User: The target is a YlbF family regulator from Eubacteriales, and the binder is a nanobody. Where do they meet?

Target sequence: MRQVINESKQLNEHIRASEEYRTYLRTKQALLENEELSRHLQEFRAKNYELQNRQGVNPYDEMIELTREYDELLHNSVVSDFLQAEQQICKLLQRVFDSIAEGLEFDYINE

Starting nanobody: QVQLQESGGGLVQAGGSLKLSCTASGLLSFIKLMGWFRQIARKKREFVASINLKSGTINYLDSVKGRFIISRDDAKNTLYLQMNSLKPEDTAVYYCAAALSIYGPLDPNWYDYWGQGTQVTVSS

Model: The site is mostly helical, with a loop at target R54 to P59. The nanobody's CDR1 lies against target Q94 and F97, CDR2 meets Q52 and the loop, and CDR3 spans the helical surface around N48, M63 and Q87. Numbering is sequential along each chain, not by an antibody scheme. All structures and outcomes here are computed predictions, not measurements.

User: With that as the working design, what do L106→Y and W110→Y do in CDR3?

Model: The mutant underperforms in silico. Binder L106 rests against target Y60, M63 and I64, and binder W110 covers target L83 and Q87. Tyrosines may suit these largely nonpolar patches less well, but the mutant cannot be placed reliably, and neither substitution is isolated.

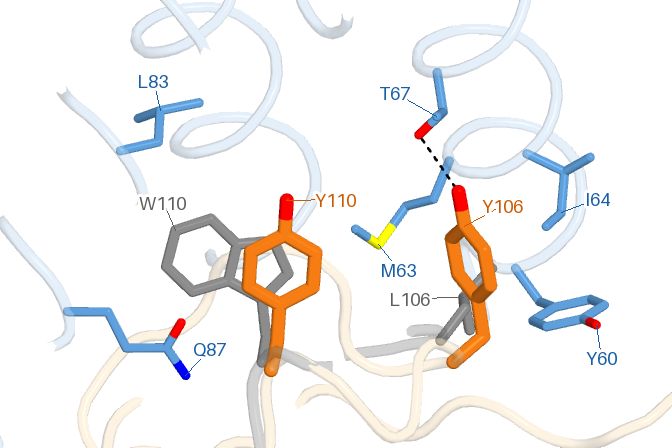
L106→Y and W110→Y near target M63, I64, L83 and Q87, with old side chains gray, new ones orange and target residues blue. Each close-up shows one of several predicted models, with close polar atoms joined by dashes; the text follows the consensus of the predictions, so the two can differ.

User: What about Y103→S in the same loop?

Model: It also underperforms in silico. Binder Y103 hydrogen-bonds to target R45 and E86 and leans on R45. No dependable pose emerges, but serine is probably too short to put its hydroxyl in the same place.

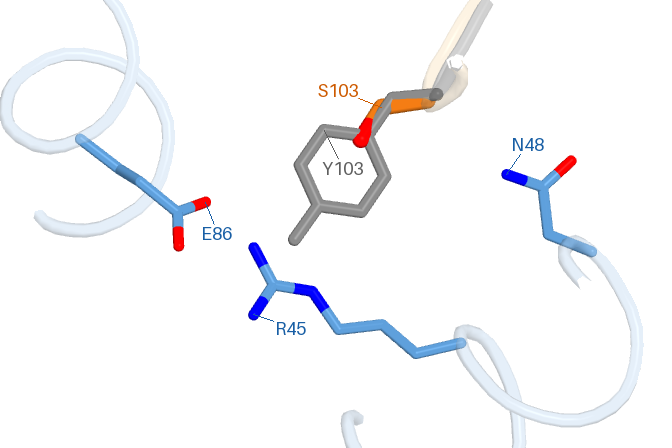
Y103→S beside target R45, N48 and E86.

User: And L100→S with L106→I?

Model: This pair underperforms in silico. Binder L100, in CDR3, fits against target C90, K91 and Q94. Serine offers far less nonpolar surface, while isoleucine changes the shape facing target M63. Either could matter, and the new contacts are uncertain.

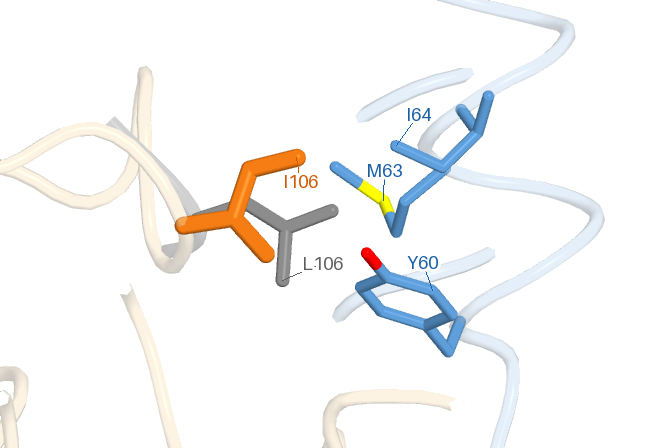
L106→I beside target Y60, M63 and I64.

User: How does L27→I fare in CDR1?

Model: It performs about the same in silico, so leucine stays. Both residues make a backbone hydrogen bond to target Q94 and touch F97, and isoleucine trades target D98 for A101. Elsewhere, binder N109 and Y113 lose their contacts with target Q87 and Q94, without evident net cost.

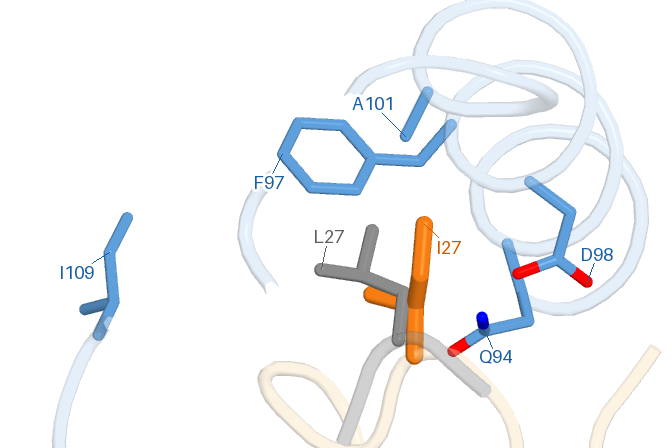
L27→I among target Q94, F97, D98 and A101.

User: What happens with T57→V, P105→F and W110→Y?

Model: In silico, the combination underperforms. Binder T57, in CDR2, hydrogen-bonds to the target backbone at Q52 and R54, and valine lacks the necessary hydroxyl. The other substitutions alter CDR3 where it meets target Q52, M63, L83 and Q87. With no trustworthy pose, the cause remains open.

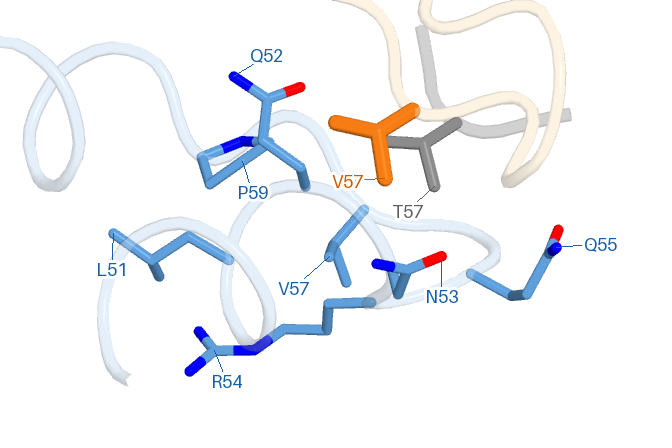
T57→V near target Q52, R54 and P59.

User: And L27→R with L106→F?

Model: That mutant underperforms in silico, leaving the starting design in place. Arginine brings charge where leucine meets target F97 and D98, and phenylalanine brings bulk near target M63. Either might fit poorly, though the complex is too uncertain to show it.

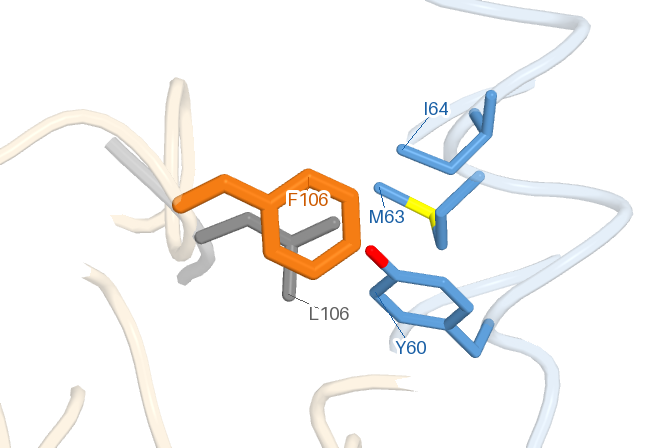
L106→F facing target Y60, M63 and I64.

User: What about S101→N, I102→V and G104→I in CDR3?

Model: This mutant outperforms by a wide margin in silico and becomes the working design. Binder S101 and G104 have no consistent partners, whereas N101 grazes target C90 and I104 reaches target L74. Binder V102 keeps the backbone hydrogen bond to target N48 and the contact with Q52, but loses Y49.

Elsewhere, binder I58 gains backbone-to-backbone hydrogen bonds with target G56 and N58 and rests on V57, while binder F30, F47 and T57 give up some packing. The added hydrophobic contact and the loop pairing plausibly explain the gain, but no single substitution can take the credit.

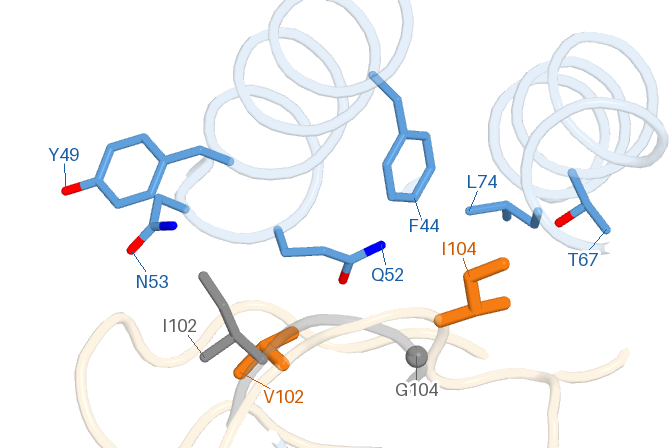
I102→V and G104→I with target F44, Y49, Q52 and L74.

User: From there, what do T57→I, I58→R and L106→A do?

Model: They underperform badly in silico. Isoleucine removes the binder's T57 hydroxyl, arginine replaces the side chain lying on target V57, and alanine shortens the one reaching target M63. Each is a possible cost, but the prediction settles on no clear arrangement.

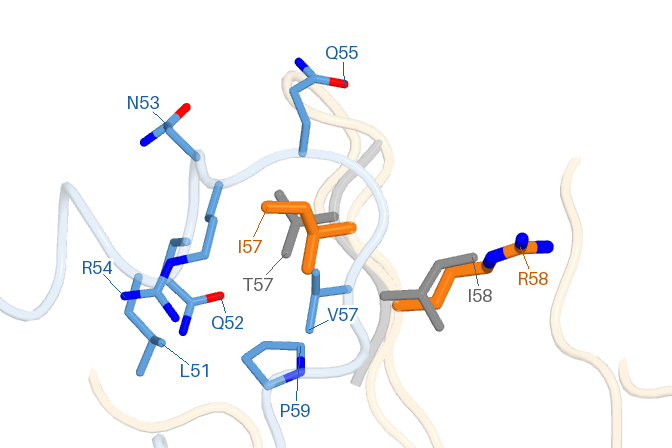
T57→I and I58→R near target Q52, R54 and V57.

User: And Y103→D alone?

Model: It underperforms heavily in silico. Binder Y103 now hydrogen-bonds to target E86 and, through its backbone, to N48. Aspartate's placement is unresolved, but it lacks the ring's reach and could be repelled by that glutamate.

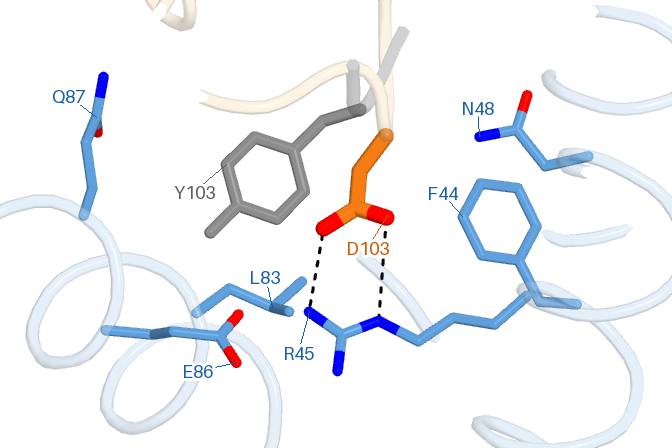
Y103→D among target N48, L83 and E86.

User: How about T57→R alone?

Model: This too underperforms by a large margin in silico. Threonine holds a small hydroxyl against the target backbone at Q52 and R54. Long, charged arginine probably cannot reproduce that close fit, although there is no reliable pose to confirm it.

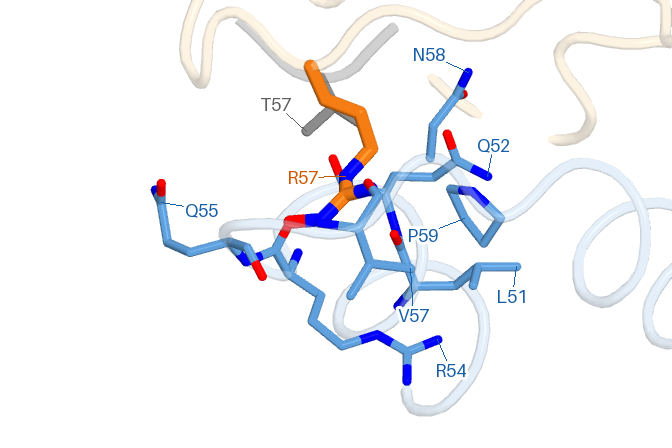
T57→R beside target Q52, R54 and V57.

User: What comes of N52→V with V102→I?

Model: The pair outperforms in silico, and both are carried forward. In CDR2, binder N52 hydrogen-bonds to the backbone of target Q52, whereas valine nestles against that residue. Binder 102 regains its original isoleucine with unchanged partners. Binder V2 and Y103 pick up contacts with target Q94 and L83 respectively, while binder P105 leaves target Q52. A snugger fit around that glutamine may help, but the substitutions' effects cannot be separated.

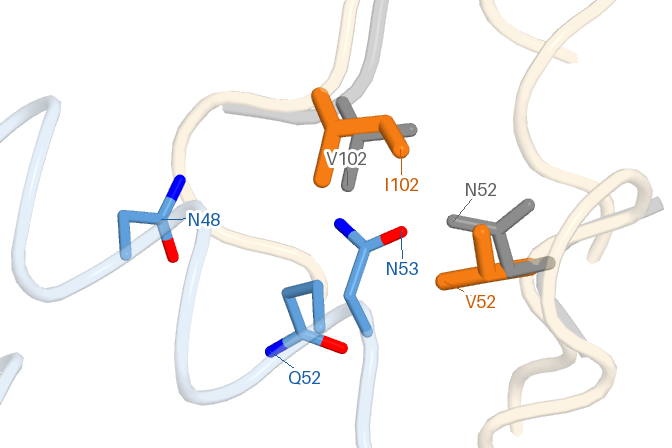
N52→V and V102→I around target N48, Q52 and N53.

User: And F30→I, Y103→A and L106→Y?

Model: In silico, this mutant greatly underperforms. Alanine removes the ring and hydroxyl that meet target L83 and E86, echoing the earlier losses at binder 103. The substitutions facing target F97 and M63 may contribute too, and the new geometry is undetermined.

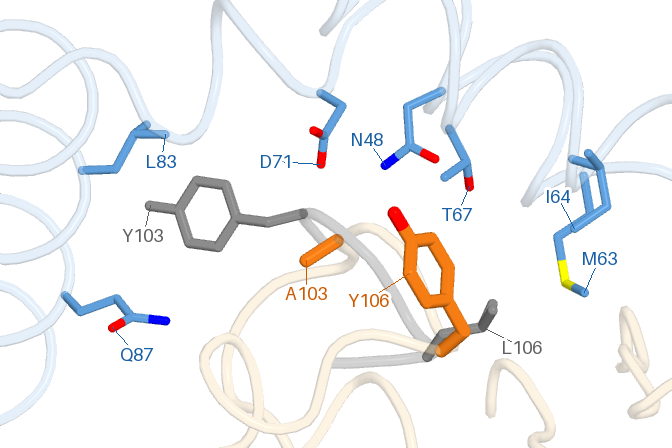
Y103→A and L106→Y near target N48, M63 and L83.

User: What about L27→F, N59→S and L100→F?

Model: Together they underperform sharply in silico. Both phenylalanines keep the leucines' partners, and binder F27 adds a backbone hydrogen bond to target D98. In CDR2, however, binder N59 hydrogen-bonds to target Q52 and N58 and touches M63, while serine only meets target P59. Binder I58 also loses its pairing with the target loop. That disruption seems the likeliest cause, despite some new contacts nearby, but it cannot be assigned to one substitution.

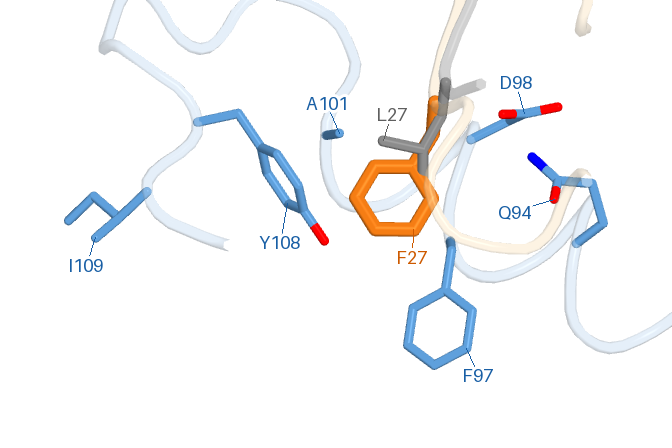
L27→F with target Q94, F97 and D98.

User: How does F30→N do in CDR1?

Model: It outperforms in silico and joins the working design. Phenylalanine lies against target Q94 and F97, whereas asparagine hydrogen-bonds to Q94. A polar partner apparently suits that glutamine's amide better, even though binder Q1 loses a backbone hydrogen bond to target D98.

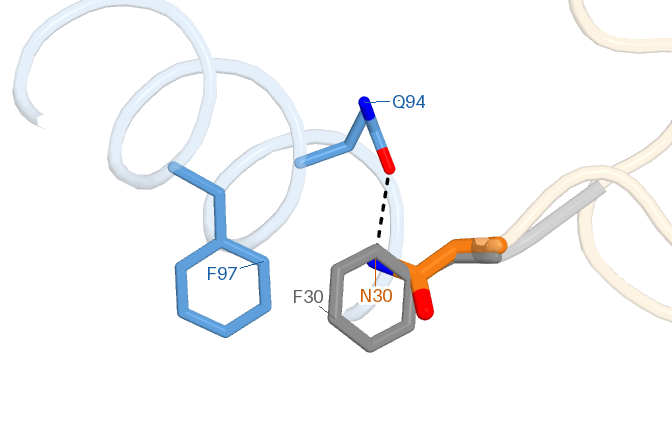
F30→N beside target Q94 and F97.

User: And L27→I in this background?

Model: The result is roughly level in silico, and leucine is retained. Isoleucine preserves the backbone hydrogen bond to target Q94 and the contact with F97. It also reaches target A101, to no clear advantage.

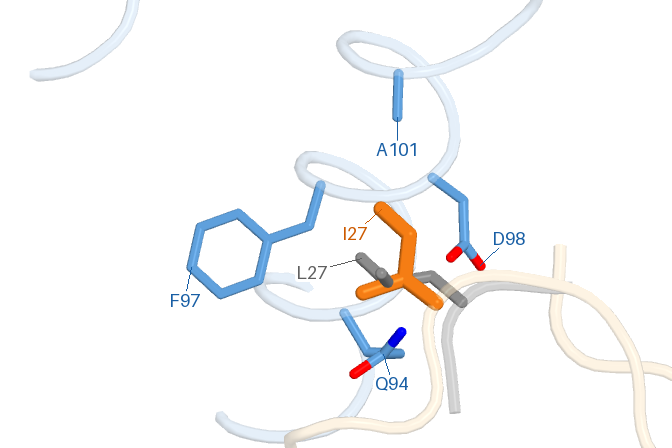
L27→I near target Q94, F97 and A101.

User: What do G56→S, N59→E and Y103→N do?

Model: The mutant underperforms severely in silico. Binder 56 only skims target G56 either way. Binder E59 keeps a hydrogen bond to target N58 but loses the one to Q52. Binder N103 retains its backbone bond to target N48 but loses L83 and E86. Binder I102 also drops its bond to target N48, and binder D62 approaches the like-charged target D61. These costs probably outweigh the extra packing by binder P105 and L106.

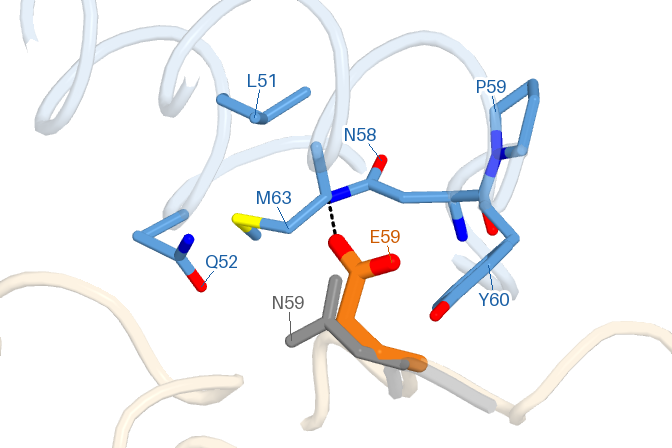
N59→E among target Q52, N58 and M63.

User: How about N101→K?

Model: It makes little difference in silico, so asparagine stays. Binder N101 just brushes target C90, while lysine lies along E86 and C90. No salt bridge is predicted despite the opposite charges, which may explain why the added contact brings no gain.

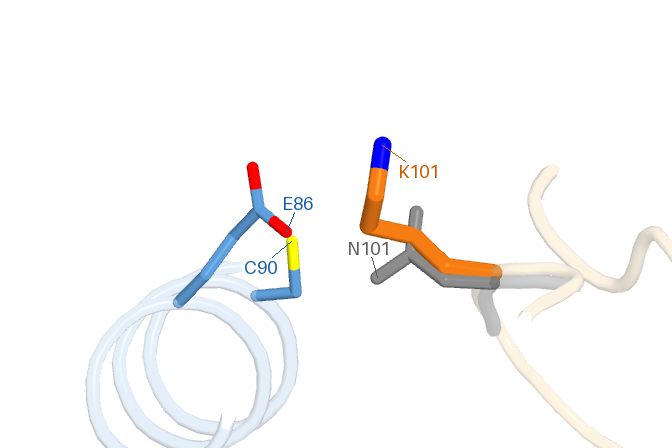
N101→K beside target E86 and C90.

User: And L27→Q, N30→S and N109→D?

Model: This set underperforms in silico and is not kept. Binder Q27 holds its backbone bond to target Q94 but shifts from F97 to Q94 and D98. Binder S30 touches target Q94 without hydrogen-bonding, and binder D109 loses the backbone bond to target Q87. Binder L100 and W110 also shed contacts, so the cost may be spread across several positions.

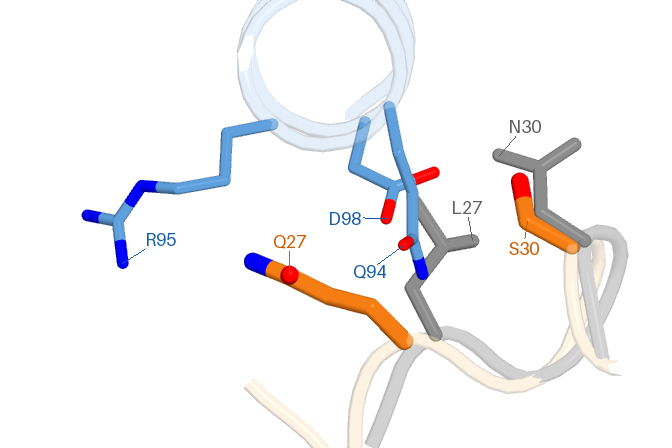
L27→Q and N30→S near target Q94, R95 and D98, with the old binder laid onto the new pose.

User: Which design is best overall?

Model: The working design after F30→N, which far outperforms the start in silico and has a confidently predicted interface. It carries F30→N, N52→V, S101→N and G104→I, with I102 restored.

Final nanobody: QVQLQESGGGLVQAGGSLKLSCTASGLLSNIKLMGWFRQIARKKREFVASIVLKSGTINYLDSVKGRFIISRDDAKNTLYLQMNSLKPEDTAVYYCAAALNIYIPLDPNWYDYWGQGTQVTVSS

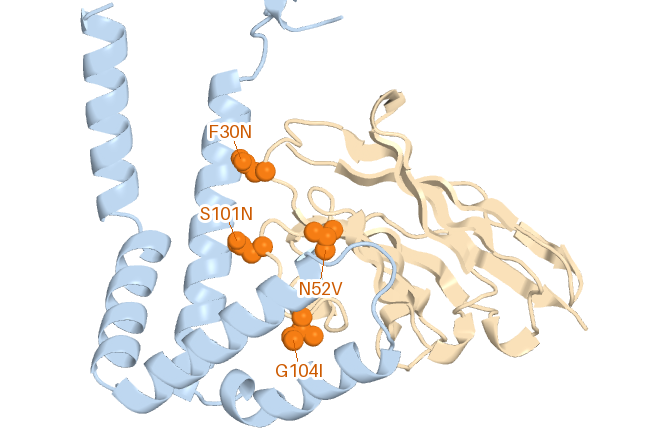
The whole final complex, with the target pale blue, the binder pale orange and side chains that differ from the start as orange spheres.

User: What does this target want from a binder?

Model: In CDR3, the predictions favor tyrosine at 103, with its ring on target L83 and a hydrogen bond to E86. Around it, they favor a design with aliphatic side chains: binder L100 on target C90, K91 and Q94, binder I104 on target F44 and L74, and binder L106 on target M63. Binder W110 covers target L83, Q84 and Q87. Support for these surrounding residues comes only from combined substitutions.

In CDR2, the favored pattern is the small hydroxyl of T57 against the target backbone, I58 paired with the target loop, and V52 and the N59 amide meeting target Q52. In CDR1, it is leucine or isoleucine at 27 against target F97, and asparagine at 30 bonding to target Q94. Binder 101 accepts asparagine or lysine.

The predictions argue most directly against short polar or acidic residues at binder 103 and arginine at 57. Every combination that replaces binder L100, L106 or W110 also underperforms in silico, so those are best preserved for predicted binding.